User: The target is a cyclic nucleotide-binding domain-containing protein from unclassified Chloroflexota, possibly just one domain of it: MNLNTYGDYARGVFFLLSGRARVESHTLAVYTVNQTVGITRGELVFHSGHVLRVFEQVDFVARLIRKYSYELIYGGETQWWYDSMPHPNVPELQSTHPHHKHVPPDIKHHRIPAPEMSFTRPNLPFLIEEVERLAR

The starting design is a 74-residue minibinder: MKTHEEIIEELRPIVIEQAKKIAEEQNLKGVDLDNVTAENVDLFPREDGTLLFVFEIDLGNGIVMTKGKFVDVN

The predicted pose of the binder on its target:
């Protein structure tokens, strides 16, 4: 995905979806919040019944993702989520700061490093592939 | 088979409702729901024979939304 312009970014999001046969439906919208910042928000529904809830905010001048939250839901239960909320005083998370993943048990408080996440590279391709592996 | 214009007209009330929610949620000023326009900007084939139509929706005052819709061609 290309972060140079809103148009290139939005086109890249939907091009990615077009190649994913396991995605049954989606509610994704990509929209501007001002001249330099855009958001992708919505859900991807997989044929398996998994739902990936997506939020990411992009800065087209800085060419980076500012923040994100990606949540996997199955059977009405959150399986994991990734987010970029800083936790600078947690030594176990420093290796991928501020990227981290919430996992069971005690999912709201159990955070692990997330080396796959990035502010400068696309996250959605990895996330969709991760869900597709679970749906096999 | 539906035309592009028919698909856009089916999306219009959904887009207006979603645009209202986005404007409120993000405190977006200048959204013009009276003059919502949509343009088909891309079309991608999928392996299952459906198409992904991509629309750019001008909400006014420099505010833009992009949406995709999976469409069966038969």
């Amino acid at each position: 995905m290309n972060l140079n312009t809103y148009g290139d970014y939005a086109r890249g999001v939907f091009f990615l979806l077009s190649g994913r046969a396991r995605v049954e439906s989606h509610t994704l919208a990509v929209y501007t919040v001002n001249q330099t910042v855009g958001i992708t928000r919505g859900e991807l529904v997989f044929h398996s019944g998994h739902v990936l809830r997506v939020f990411e905010q992009v800065d087209f001048v800085a060419r980076l993702i500012r923040k994100y939250s990606y949540e996997l839901i199955y059977g009405g239960e959150t399986q994991w989520w990734y987010d970029s909320m800083p936790h600078p005083n947690v030594p176990e998370l420093q290796s991928t700061h501020p990227h981290h993943k919430h996992v069971p048990p005690d999912i709201k408080h159990h955070r692990i490093p997330a080396p796959e996440m990035s502010f400068t590279r696309p996250n959605l391709p990895f996330l969709i592939e991760e869900v597709e592996r679970l749906a096999r | 088979m539906k035309t592009h214009e028919e698909i856009i007209e089916e999306l219009r009330p959904i887009v207006i409702e979603q645009a209202k929610k986005i404007a409120e949620e993000q405190n977006l000023k200048g959204v013009d729901l009276d003059n919502v326009t949509a343009e088909n900007v891309d079309l991608f084939p999928r392996e299952d024979g459906t198409l992904l139509f991509v629309f750019e929706i001008d909400l006014g005052n420099g505010i833009v939304m992009t949406k995709g819709k999976f469409v069966d061609v038969n």

Where does it sit?

Reply: Its third strand pairs with the target's V30 and T32. Its sheet covers the target's helical Y6, A10, R11, F14 and F15, while its first helix reaches the target's Y31, V33 and R41. All structures and effects here come from computational prediction, not measurement.

User: Any binding benefit from F70Y in the binder's third strand?

Reply: None. It's a predicted liability. F70 lies against the target's V23, E24, S25 and H26, but tyrosine keeps only S25 and H26. The added hydroxyl may fit poorly there.

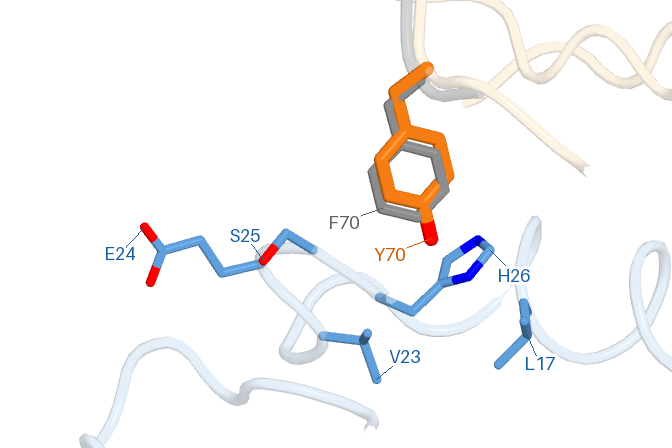
F70Y near the target's V23 to H26, with the old side chain gray, the new one orange and target residues blue. These views use one predicted model apiece and draw its polar contacts as dashes; the discussion ignores those that don't recur across predictions.

User: Is F44E, in the first strand, with F70L an upgrade?

Reply: No, a predicted downgrade. Binder position 44 trades the target's F14, F15 and S18 for a salt bridge with R11. The pose shifts, bringing L70 to the target's F15 and S18. The new charge pairing apparently cannot offset the lost aromatic packing.

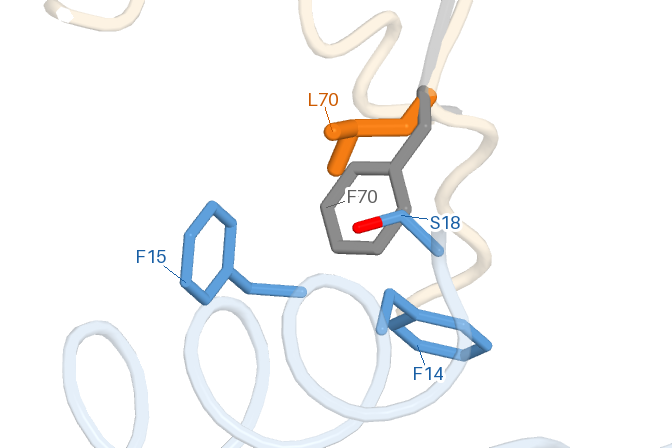
F70L near the target's F14, F15 and S18, with the old binder laid onto the new pose.

User: Is this binder improved by M65W and T66V in the third strand?

Reply: It appears not; predicted binding worsens sharply. M65 normally meets the target's A29 and Y31, and T66 hydrogen-bonds to its Y6. The variant cannot be placed reliably, so blaming added bulk or the lost hydroxyl is guesswork.

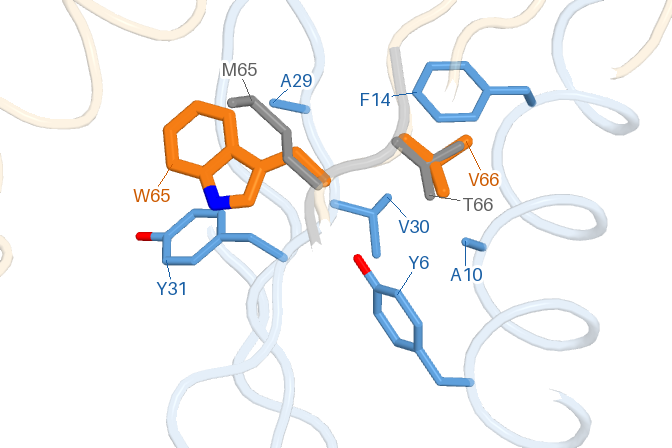
M65W and T66V near the target's Y6, F14, A29 and Y31.

User: Any binding benefit from F44Y with E56A in the second strand?

Reply: None; weaker binding is predicted. Y44 keeps the target's F15 and S18 but loses F14, and A56 gives up a faint contact with the target's Y6. Either loss could matter.

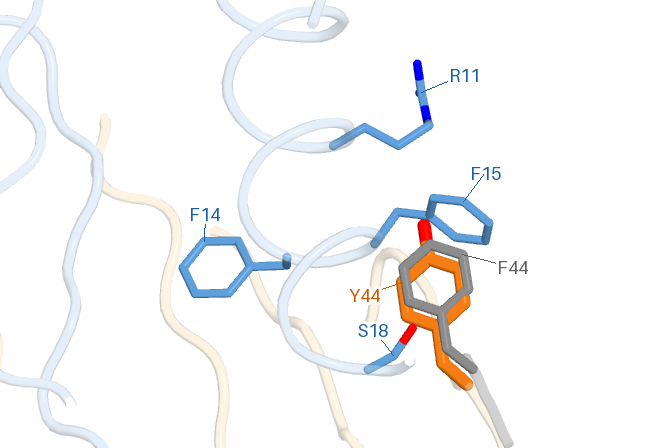
F44Y near the target's R11, F14, F15 and S18.

User: Is G68L in the third strand an upgrade?

Reply: No, a modelled downgrade. Glycine only grazes the target's F14 and H26, while leucine presses against both and L17. However, the binder's E25 loses its salt bridge to the target's R41 as helix contacts rearrange. Filling this space may displace the binder.

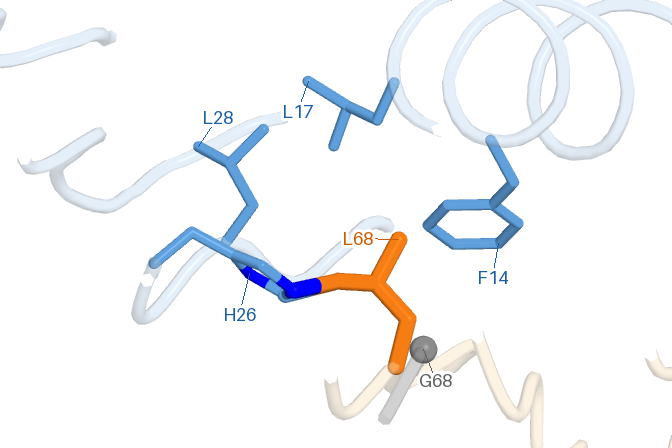
G68L near the target's F14, L17, H26 and L28.

User: Is this binder improved by neighboring K67L?

Reply: It appears so, in the prediction. Leucine gives up lysine's hydrogen bond to the target's L28 backbone but stays against A29, and the binder's L52 and F70 gain the target's L17. An uncharged side chain probably suits these nonpolar surroundings. This becomes the running best.

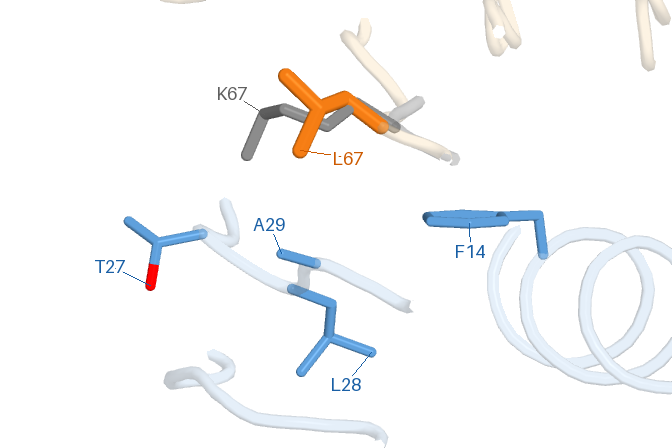
K67L near the target's F14, T27, L28 and A29.

User: Any binding benefit from E47D, in a loop?

Reply: No predicted benefit, no harm. Glutamate skims the target's A21, and aspartate skims S18, G19 and A21. The position looks peripheral, and E47 stays.

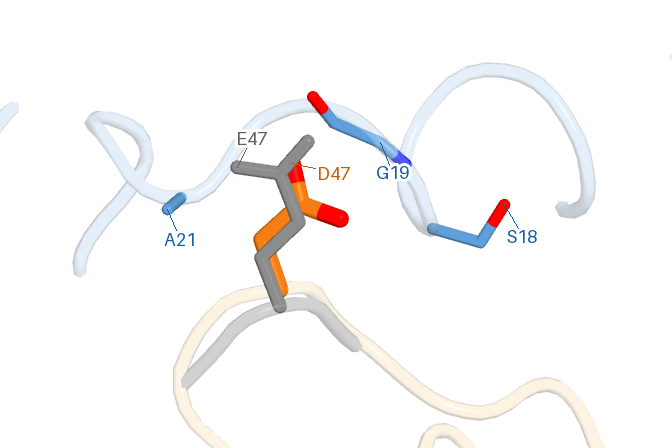
E47D near the target's S18, G19 and A21.

User: Is T66N with F70N an upgrade?

Reply: Yes, a predicted upgrade. N66 keeps a hydrogen bond to the target's Y6, contact with A10 and F14, and backbone pairing with V30, and now also nestles against Y6. N70 abandons the target's L17 and V23 to H26, while the binder's Q26 gains a hydrogen bond to the target's R41. Neither substitution can be credited alone; both join L67 in the running best.

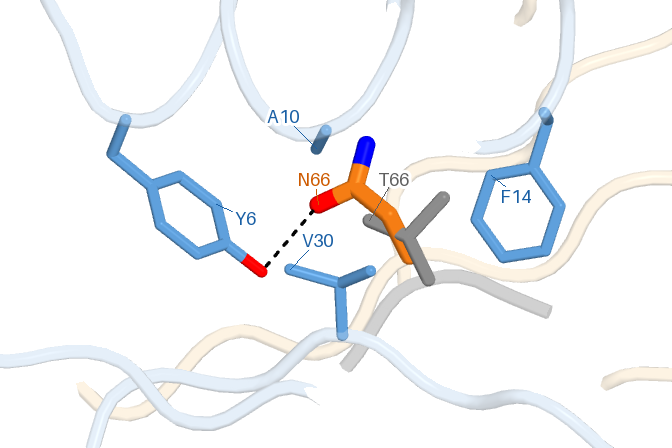
T66N near the target's Y6, A10, F14 and V30.

User: Is this binder improved by the loop substitutions D48Q and G62L?

Reply: It appears not; predicted binding is far worse, with no dependable pose. D48 has no lasting target contact, and G62 only brushes the target's T32. The loop may need glycine's flexibility, but the contacts don't settle it.

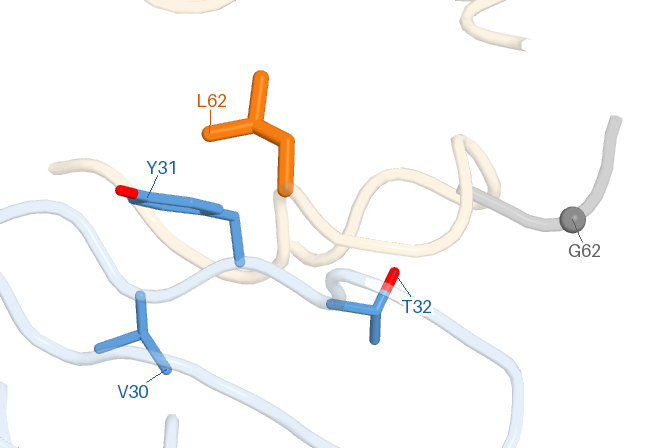
G62L near the target's V30, Y31 and T32, with the variant laid onto the earlier pose.

User: Any binding benefit from N66M?

Reply: No computed benefit, no harm. Methionine touches the target's A10, R11 and F14, keeps the V30 pairing and hydrogen-bonds to Y6 through its backbone. Asparagine's amide therefore seems dispensable, though N66 stays.

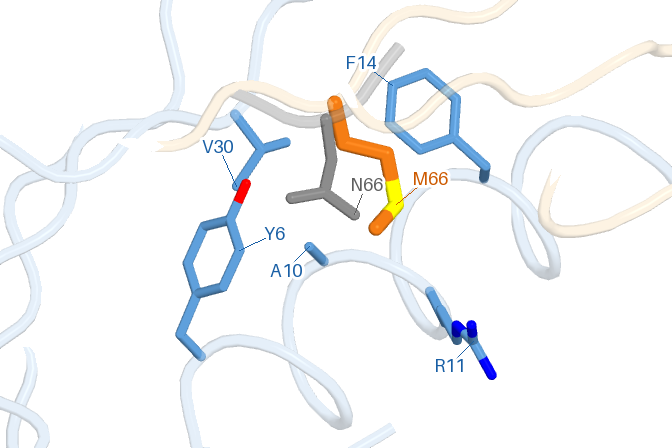
N66M near the target's Y6, A10, R11, F14 and V30.

User: Is R46S, in the first strand, with N66R an upgrade?

Reply: No, a large predicted downgrade. S46 hydrogen-bonds to the target's S18, which arginine leaned against. R66 loses the target's F14 and the Y6 hydrogen bond. A charge may be unwelcome among those rings, though R46S could contribute.

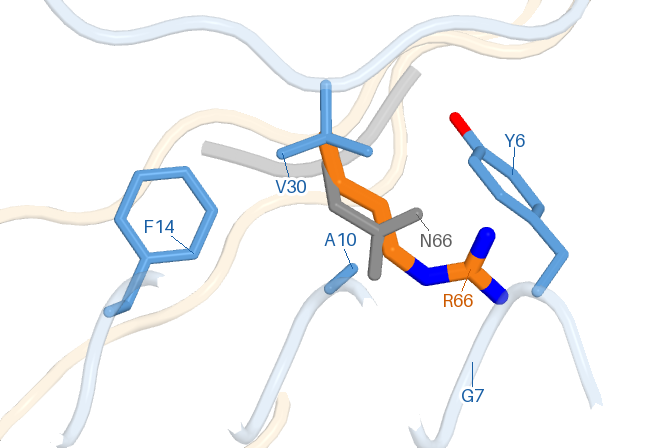
N66R near the target's Y6, A10, F14 and V30.

User: Is this binder improved by L28F, in a loop, with G68F?

Reply: It appears not; modelled binding worsens greatly. F28 meets the target's Y31 as leucine does. F68 reaches the target's F14, L17, H26 and L28, but the binder's N66 loses the target's A10. As with G68L, crowding is plausible.

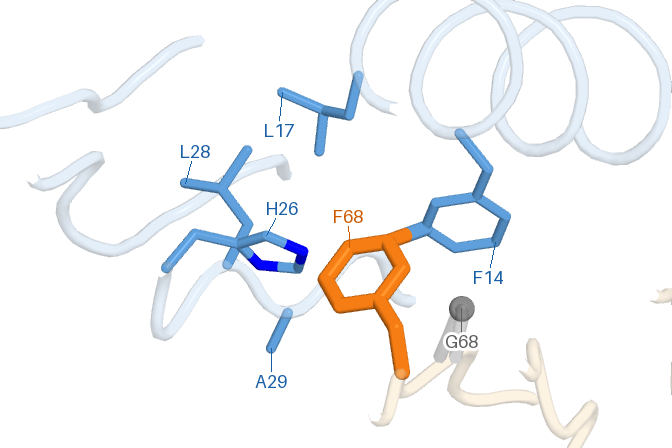
G68F near the target's F14, L17, H26 and L28.

User: Any binding benefit from I63V and N70D in the third strand?

Reply: None. They're a serious predicted liability. V63 skims only the target's T32, where isoleucine also skims V33 and N34. D70, unlike asparagine, hydrogen-bonds to the target's S18, while the binder's Q26 loses the target's R41. The new bond may favor a poorer seating.

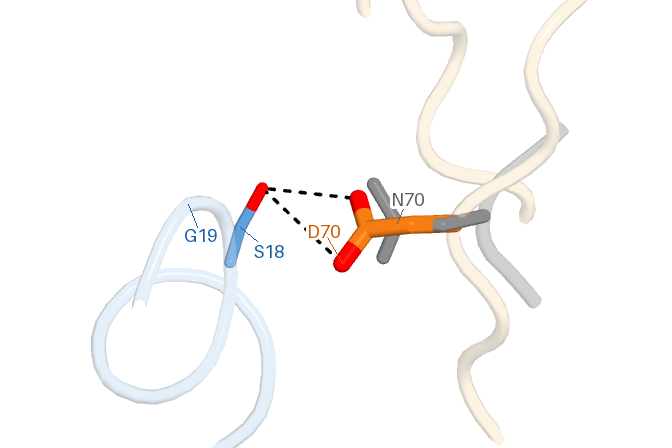
N70D near the target's S18 and G19.

User: Is F44A with L67I an upgrade?

Reply: No, a steep predicted downgrade. Alanine cannot reach the target's R11 and F15 as F44 does, and isoleucine, branched close to the backbone, only grazes the target's A29. Both losses of packing probably count.

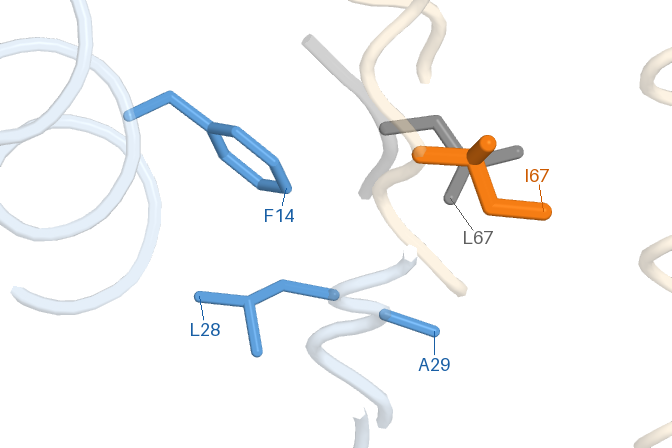
L67I near the target's F14, L28 and A29.

User: Is this binder improved by M65S and N66K?

Reply: It appears not; expected binding drops sharply. S65 keeps the target's Y31 but loses A29. K66 retains its backbone bonding and the target's F14, but stops packing against Y6 and A10. Thinner nonpolar contact and a charge beside F14 are both suspects.

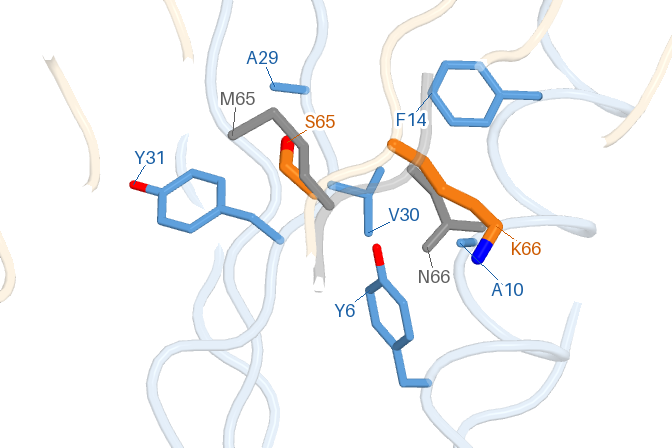
M65S and N66K near the target's Y6, A10, F14, A29 and Y31.

User: Any binding benefit from I63F?

Reply: No benefit or harm is predicted. The ring rests on the target's V33 and N34, which isoleucine hardly reaches. This edge seems to accept bulk without rewarding it, so I63 stays.

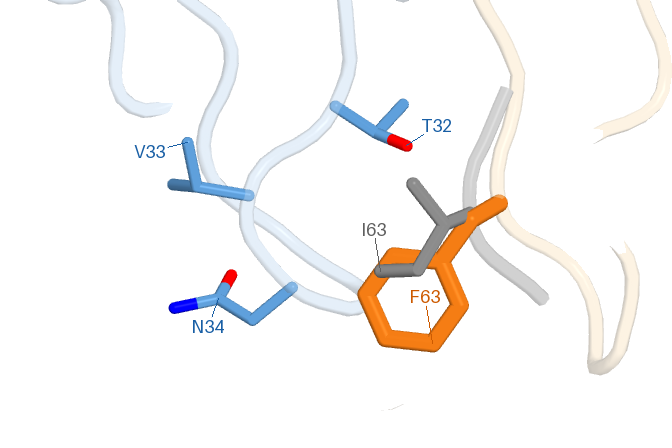
I63F near the target's T32, V33 and N34.

User: Is R46G an upgrade?

Reply: No, a computed downgrade. Glycine retains only a trace of arginine's contact with the target's S18, and the binder's Q26 loses the target's R41. Glycine may also loosen the first strand.

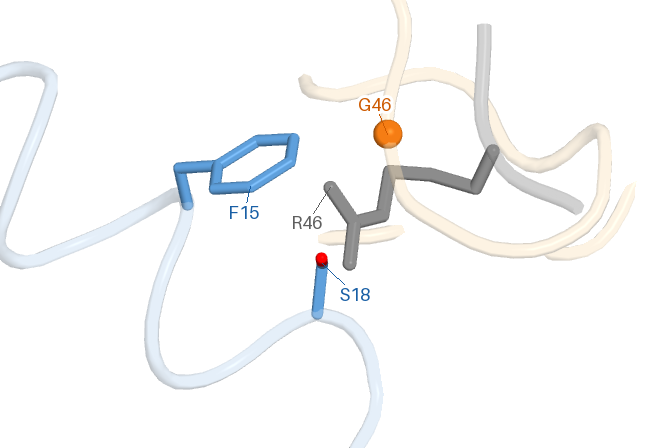
R46G near the target's F15 and S18.

User: Is this binder improved by N66L and L67M?

Reply: It appears not; predicted binding falls a long way. M67 still meets the target's A29. L66 keeps the target's F14 and V30 but loses A10 and any hydrogen bond to Y6. Since methionine is tolerated at 66, leucine's shape is a likelier problem than its hydrophobicity, though L67M may contribute.

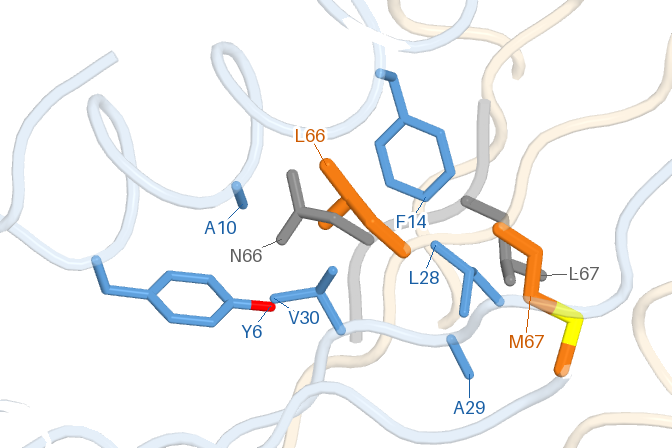
N66L and L67M near the target's Y6, A10, F14 and A29.

User: Any binding benefit from L52R in the second strand with V64I in the third?

Reply: None. They're a major predicted liability. I64 keeps valine's contacts with the target's Y6 and T32 and adds a backbone hydrogen bond to Y6. R52 bonds to the backbone of the target's F14, but replaces leucine with a charge beside that ring, which may be the cost.

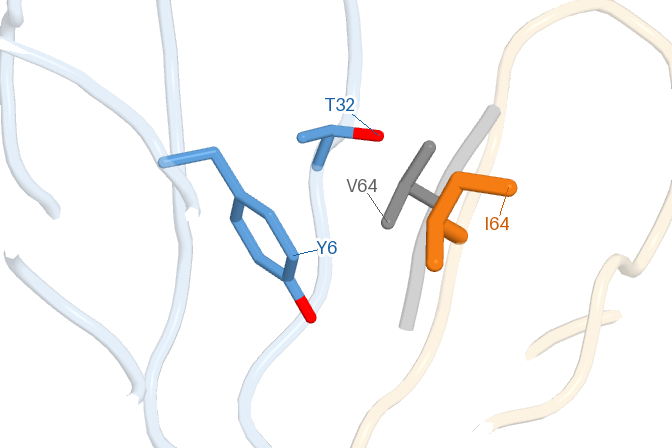
V64I near the target's Y6 and T32.

User: Which design is best overall?

Reply: The one with T66N, K67L and F70N, which has a confidently modelled interface and is predicted to bind far better than the start: MKTHEEIIEELRPIVIEQAKKIAEEQNLKGVDLDNVTAENVDLFPREDGTLLFVFEIDLGNGIVMNLGKNVDVN

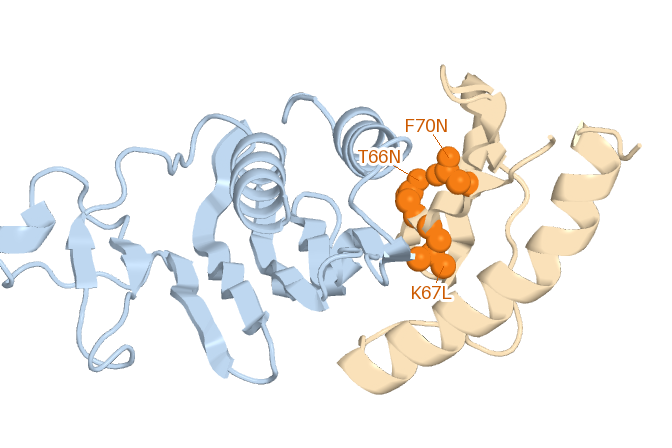
The final complex, with the target pale blue, the binder pale orange and changed side chains as orange spheres.

User: What does this target want from a binder?

Reply: The predictions favor a strand that pairs with the target's V30 and T32 through binder positions 66 and 64. Position 66 suits asparagine or methionine, which contact the target's A10 and F14 and keep a hydrogen bond to Y6. The binder's M65 and L67 supply nonpolar cover for the target's A29, with M65 and L28 also meeting Y31.

Against the target's helix, they favor nonpolar binder residues L52 and V54 on F14, and the binder's F44 ring on R11 and F15. Around this core, the binder's D42, Q26 and R46 meet the target's R11, R41 and S18 respectively. Binder position 70 can be a neutral asparagine with no steady contact.

They disfavor bulk at binder position 68 and glycine at 46. Positive charge at 52 or 66, aspartate at 70 and replacing F44 or G62 also look risky, though those appear only in paired substitutions. Extra contacts alone do not ensure better predicted binding.